Nanobody substitutions against ribosomal protein S18-alanine N-acetyltransferase

The target, ribosomal protein S18-alanine N-acetyltransferase from Actinomycetes: MRTAADRPAGVGSRAVVRPMRWQDLAQVTALEERLYPDSAWSPAMWWGELAARPRRHYLVVDLDPDSPRPVVAGYAGLTLAGHTADVMTIGVDPAQRGLGRGGELLSALHEHARGRGAREMLLEVRADNRAALALYAAHGYRTVSVRRGYYQPAGVDAIVQRHELSGGPALTGD

The starting nanobody, numbered sequentially along the chain: QVQLVETGGGLVQPGGSLRLSCTASGFTSGFARMTWYRQAPGKQRELVAVISRRGGGTNYTDSVRGRFTISRDNTKNMVYLQMNSLKPEDTAVYYCNVEYNDSWGQGTQVTVSS

Predicted complex (target, then binder):
């Protein structure tokens, strides 16, 4: 295990993205409640998501993977439907924003989906979510439709975006 | 498989109200976009209302906009359709479903009659 003195200041060099486990759910639900205070999913709903593999696949960002007590700072997941994968959620602790965590999670979702034979990844994002739109543009997403006035009461559009996964190598194993 | 249970239908007079409930369980936790559909006798199933995975996004078919309200309670894994100002043309069996699922529940009958 490298000491803190071996890491550059302000860089999350020790973080890993790994499959979400049952043991992560306390931290996942706590983060979920901070990110979505009015619509957080219950622990039972999260347990259901973990049980729905391989159709559902969830990941976490673990800031201290060598510690006996992991630190979950982000999560993401997808659903598979034939040759299509769809991003269910990507959530990153605000304290970890600007450190590439969303991109790390998104890239790991793409690799998993590719390994399962998906040819495309879809997602839905608020038109006013500039940070998410920038992230997706950087990862090759293009708009394929707009659901006008979808997010109420403000009337914000939902932007449906697609990224092509075909032509990438399949992952070995899970 | 996702298990879908629709409840809350019944017989009401024109101008009345009903609240439908939907539970989606089994292999889906309700962390999914949910749609209410309806099917009148001899007609194709049609979309009525859709709600986003977290409940912040909604849309409606034009014939019900302003009269019906879709909502969800993610703590109970429940989705609702509040139907106000009901008309005879709203008579149908109402179904809920989740995204990417092609299996259906039994639905709940709504009958609007004088």
């Amino acid at each position: 295990m490298r000491t803190a003195a071996d890491r550059p200041a302000g860089v999350g060099s020790r973080a890993v993205v790994r499959p979400m486990r049952w043991q992560d759910l306390a931290q996942v639900t706590a983060l979920e409640e901070r990110l979505y205070p009015d619509s957080a999913w219950s622990p039972a709903m999260w347990w259901g998501e973990l049980a729905a593999r391989p159709r559902r696949h969830y990941l976490v960002v673990d800031l201290d993977p060598d510690s006996p007590r992991p630190v979950v700072a982000g999560y993401a997941g997808l659903t598979l439907a034939g040759h299509t994968a769809d991003v269910m959620t990507i959530g990153v602790d605000p304290a970890q924003r600007g450190l590439g965590r969303g991109g790390e999670l998104l890239s790991a979702l793409h690799e998993h989906a590719r390994g399962r034979g998906a040819r495309e990844m879809l997602l839905e994002v608020r038109a006013d979510n500039r940070a998410a739109l920038a992230l997706y543009a950087a990862h090759g997403y293009r708009t394929v439709s707009v659901r006008r006035g979808y997010y109420q009461p403000a009337g914000v559009d939902a932007i449906v975006q697609r990224h092509e996964l075909s032509g990438g190598p399949a992952l070995t194993g899970d | 498989q996702v298990q879908l249970v629709e409840t809350g239908g019944g017989l009401v007079q024109p101008g009345g109200s009903l609240r439908l409930s939907c539970t989606a369980s089994g292999f889906t936790s309700g962390f999914a976009r949910m749609t209410w559909y309806r099917q009148a006798p001899g007609k194709q199933r049609e979309l009525v209302a859709v709600i986003s995975r977290r409940g912040g996004g909604t849309n409606y078919t034009d014939s019900v906009r302003g009269r019906f309200t879709i909502s969800r309670d993610n703590t109970k894994n429940m989705v609702y359709l509040q139907m106000n100002s009901l008309k005879p043309e709203d008579t149908a069996v109402y179904y809920c479903n989740v995204e990417y699922n092609d299996s259906w529940g039994q639905g709940t009958q709504v009958t609007v009659s004088s």

Every structure and binding outcome here is a computed prediction, not a measurement.

Round 1. With V50R and G57W in the binder's CDR2, predicted affinity decreases sharply. V50 originally rests against target Y150, while G57 only grazes Y150 and Y151. The variant has no reliable pose. Crowding by either larger side chain is plausible, and the starting design remains the running best.

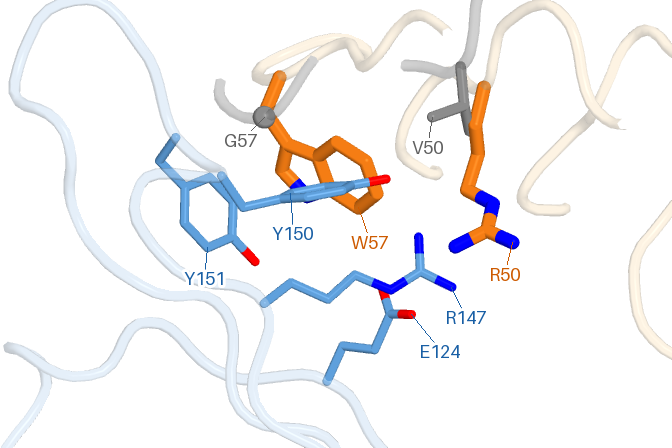
V50R and G57W near target E124, R147, Y150 and Y151, with old side chains gray, new ones orange and target residues blue. Here and below, any dashes link polar atoms that lie close in one sampled model; only those that persist from model to model count as bonds in the text.

Round 2. A32L, in CDR1, is inferior by the score. The alanine makes only glancing contact with target R56, and the leucine variant cannot be placed with confidence. There may be little room here, so the alanine stays.

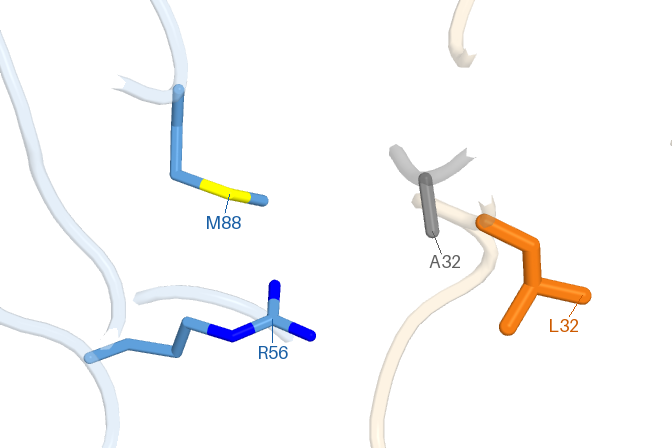
A32L beside target R56 and M88.

Round 3. N59V, in CDR2, increases predicted affinity. The asparagine just brushes target R148 and Y150, whereas valine settles against Y150, and binder F31 also picks up target W46. A nonpolar side chain probably suits the tyrosine ring better. This becomes the running best.

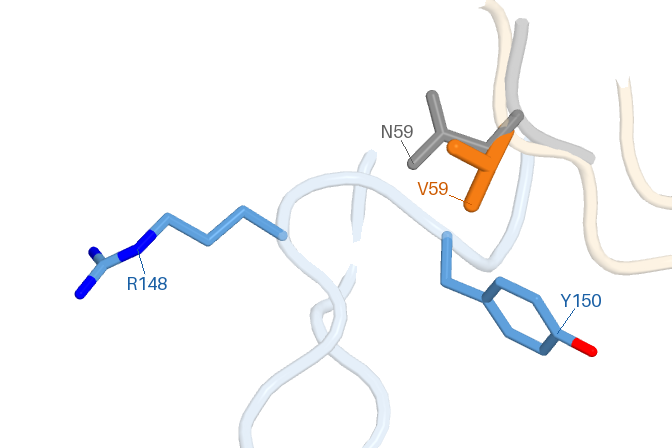
N59V beside target R148 and Y150.

Round 4. R33H in CDR1 with G56S in CDR2 is far inferior by the score. R33 forms salt bridges to target D86 and E124; histidine instead hydrogen-bonds to E124 and Y150. Serine keeps the glycine's backbone hydrogen bond to target Q152. Lost charge pairing is the likelier cause, though neither substitution is isolated, and both are dropped.

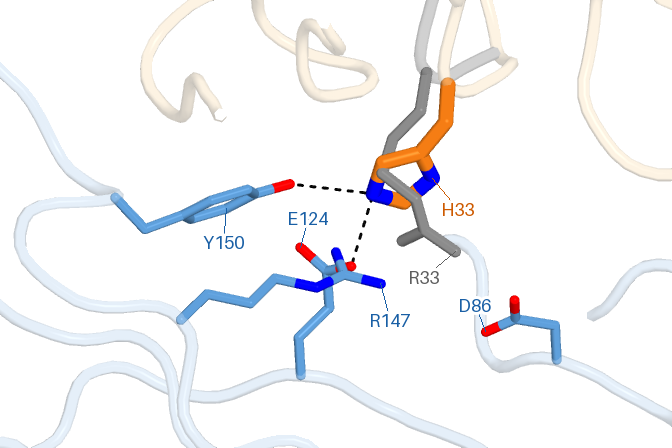
R33H among target D86, E124, R147 and Y150.

Round 5. For F31K, in CDR1, predicted affinity decreases greatly. The phenylalanine nestles among target W41, M45, W46 and E49, and with lysine no dependable pose emerges. A charged amine is presumably a poor match for this mostly hydrophobic patch, even with E49 nearby. F31 stays.

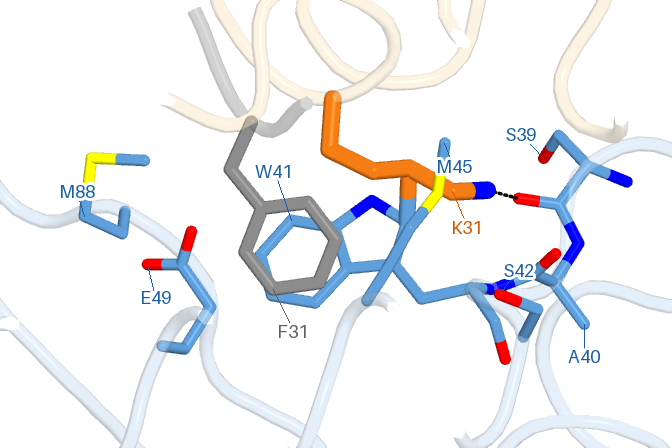
F31K near target W41, M45, E49 and M88.

Round 6. Pairing F27M in CDR1 with Y100N in CDR3 gives a much inferior design by the score. F27 has no lasting target contact, but Y100 lies against target strand residues T79, A81 and D86 and hydrogen-bonds to D86. The variant's pose is uncertain. Losing the tyrosine is the obvious suspect, although F27 could support its own loop. Neither substitution is kept.

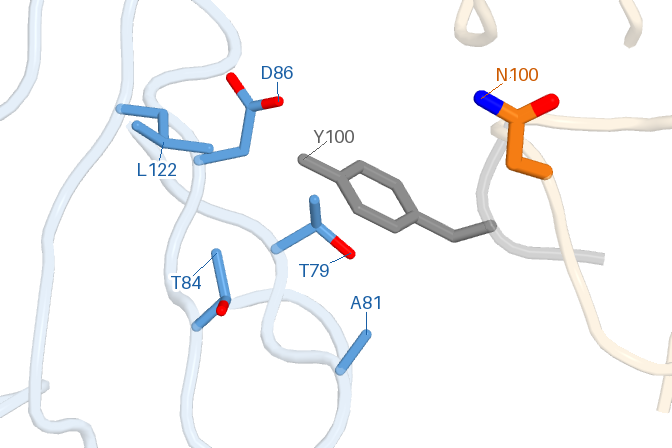
Y100N near target T79, A81, D86 and L122.

Round 7. Y100F alone also brings a large decrease in predicted affinity. Phenylalanine retains the ring and lacks only the hydroxyl, yet no reliable pose remains. We can infer that the hydrogen bond to target D86 matters and that the ring is not enough. Y100 stays.

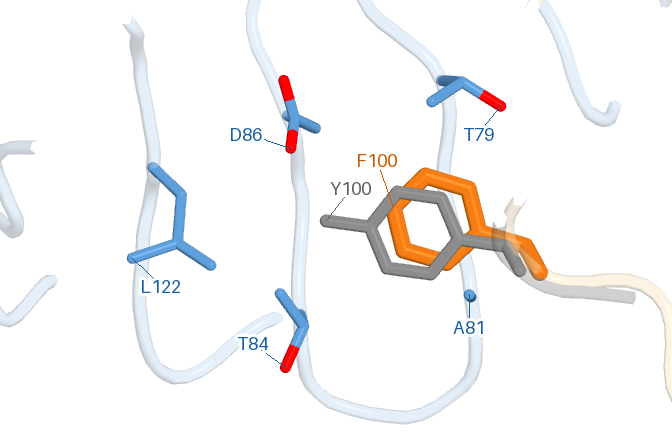
Y100F near target T79, A81, D86 and L122.

Round 8. R54N with V59I, both in CDR2, is markedly inferior by the score. R54 makes a salt bridge to target E32, leans on Y36 and W41, and hydrogen-bonds to T89, while V59 touches Y150. The variant cannot be confidently positioned. Asparagine lacks arginine's reach and charge, making it the likelier problem, but the effects are not separated. Both are discarded.

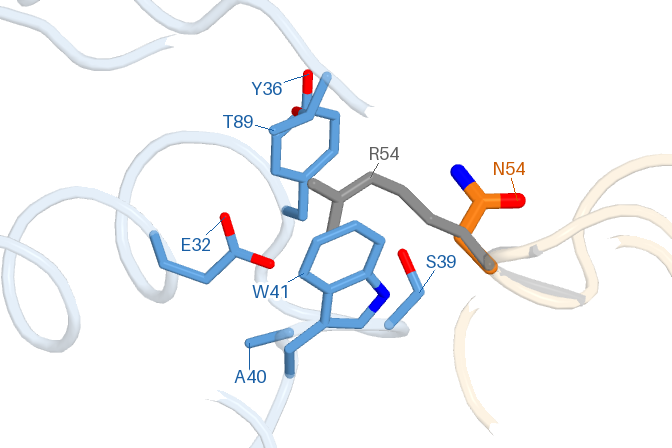
R54N, laid onto the earlier design's pose, near target E32, Y36, W41 and T89.

Round 9. V59W leaves predicted affinity about the same. Tryptophan rests on target Y150 as valine does, and binder T28 gains contact with target E49. The position seems to accept extra bulk without rewarding it, so the running best keeps valine.

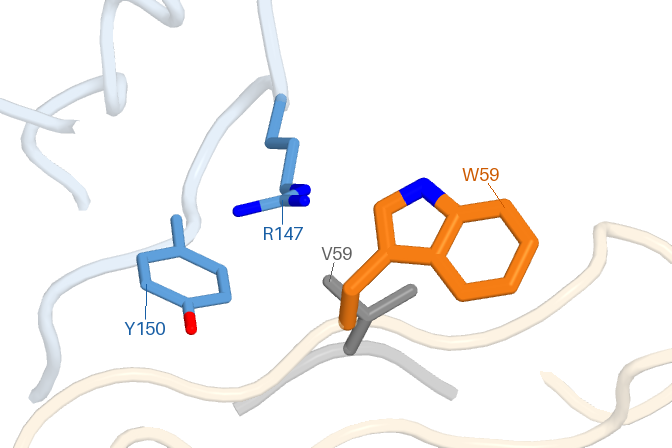
V59W beside target R147 and Y150.

Round 10. V50L is superior by the score. In the running best, V50 no longer holds a consistent target contact, whereas leucine reaches Y150. One extra carbon probably closes a gap, without the length and charge of round 1's arginine. L50 joins V59 in the new running best.

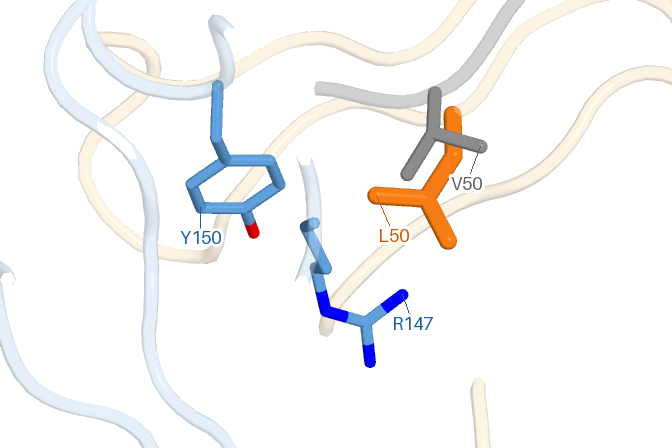
V50L beside target R147 and Y150.

Round 11. When S29F and F31I enter CDR1 together, predicted affinity decreases steeply. Position 29 goes from no stable contact to skimming target R55. I31 keeps target W41, M45 and E49 and adds backbone hydrogen bonds to E49 and R56, but loses W46, while binder Y100 loses target T79. Isoleucine may fill the patch less well than a ring, though F29 could share the blame. Neither is retained.

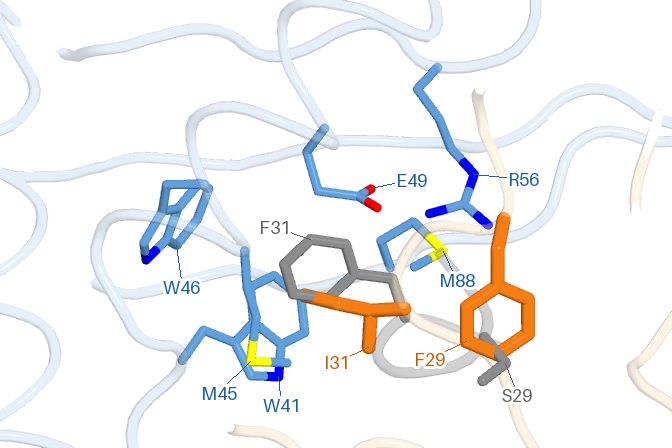
S29F and F31I near target W41, M45, W46, E49 and R56.

Round 12. G56R is roughly level by the score. The arginine preserves the backbone hydrogen bond to target Q152 and adds a salt bridge to D38, in a target loop. The cost of immobilizing a flexible side chain may offset that gain. The running best is unchanged.

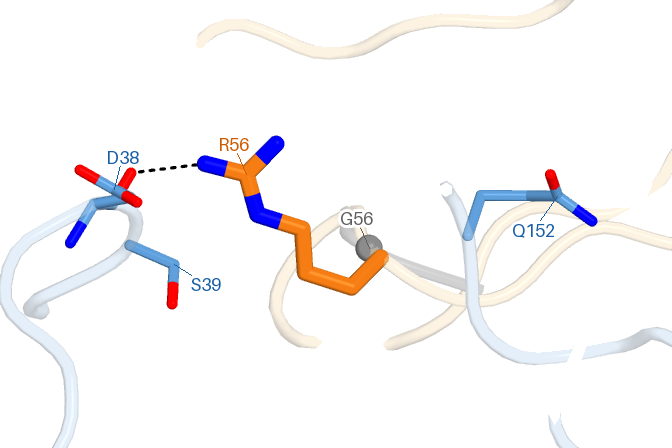
G56R near target D38, S39 and Q152.

Round 13. Combining A32G with G56R increases predicted affinity. Glycine gives up alanine's faint contact with target R56. The binder's new R56 keeps the Q152 bond and the D38 salt bridge, and now also lies against D38 and hydrogen-bonds to its backbone. Binder F31 trades target W46 for M88, and binder R33 loses some packing against target E124. Since G56R alone makes little difference, A32G appears to contribute, perhaps by letting CDR1 settle, which would fit leucine's result in round 2. A32G is not tested alone, and both substitutions enter the running best.

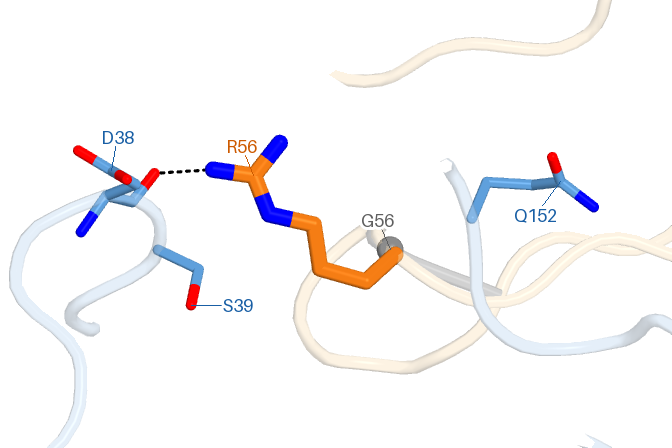
G56R near target D38, S39 and Q152.

Round 14. L50V with R54S proves far inferior by the score. L50V undoes the substitution that reaches target Y150, and serine cannot span R54's network with target E32, Y36, S39, W41 and T89. No trustworthy pose results. Both losses may count, and the running best stands.

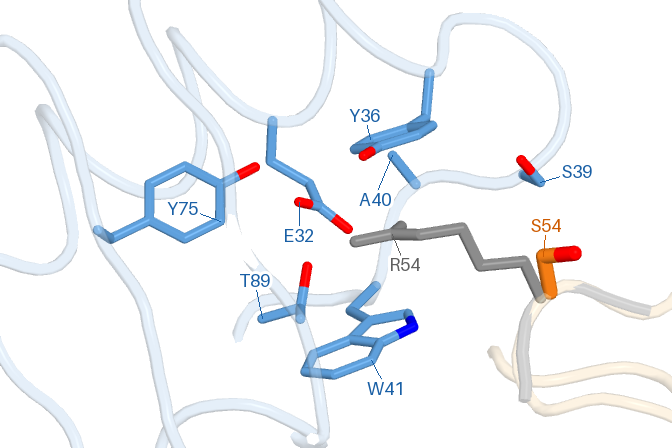
R54S, laid onto the earlier design's pose, near target E32, Y36, S39, W41 and T89.

Round 15. Predicted affinity hardly moves with R33K. Lysine loses the salt bridge to target D86 but keeps the one to E124, and like arginine it sits near the positive R147. Alongside round 4, this suggests that a positive charge reaching E124 is what counts. R33 is retained.

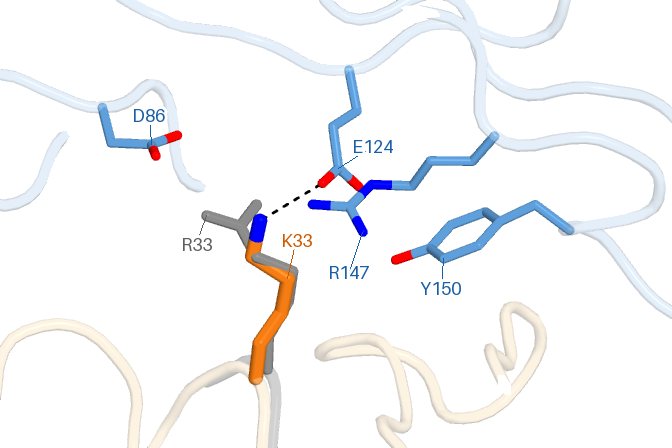
R33K among target D86, E124, R147 and Y150.

Round 16. S29T is about equal by the score. Serine here touches target G48 and hydrogen-bonds to E49, whereas threonine only brushes target A52 and R56. Elsewhere, binder R33 regains packing on target E124, and binder Y100 adds a backbone hydrogen bond to target R55. These shifts may cancel, and S29 stays.

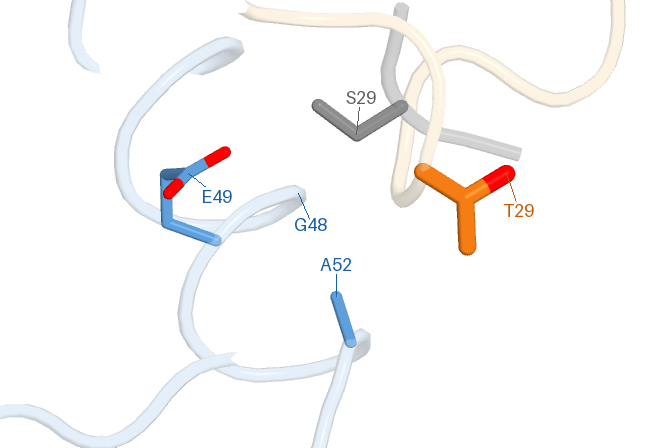
S29T near target G48, E49 and A52.

The overall best comes from round 13 and carries A32G, V50L, G56R and N59V. It is far superior to the start by the score, with a confidently predicted interface: QVQLVETGGGLVQPGGSLRLSCTASGFTSGFGRMTWYRQAPGKQRELVALISRRGRGTVYTDSVRGRFTISRDNTKNMVYLQMNSLKPEDTAVYYCNVEYNDSWGQGTQVTVSS

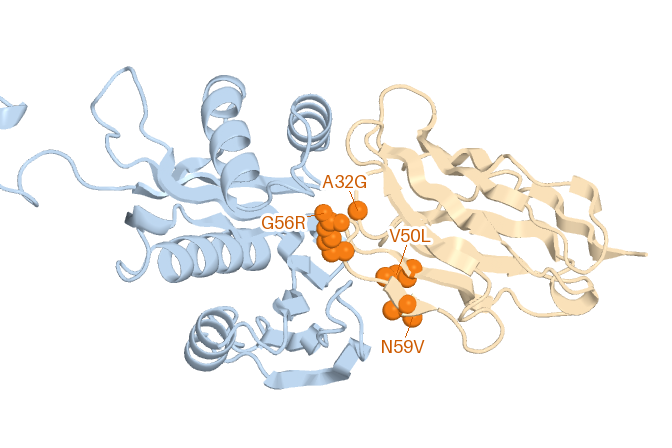
The final complex, with the target pale blue, the binder pale orange and side chains that differ from the start as orange spheres.

So what does this target want? The predictions favor an aromatic ring at binder position 31 against target W41, M45 and M88, and a tyrosine at 100 whose hydroxyl reaches target D86. They favor nonpolar side chains on target Y150: leucine at 50, and valine or tryptophan at 59.

The target's acidic residues are met by positive charges: arginine or lysine at binder position 33 for E124, and arginine at 54 for E32, though R54 is never changed alone. Binder R53, never varied, pairs with target D86. Arginine at 56 reaches target D38 but brings a predicted gain only alongside glycine at 32. Backbone hydrogen bonds from binder positions 56 and 58 to target Q152 and Y150 further hold CDR2.

The predictions argue against lysine at 31, bulk at 32 and losing the hydroxyl at 100. Less directly, they discourage short, neutral replacements at 33 and 54.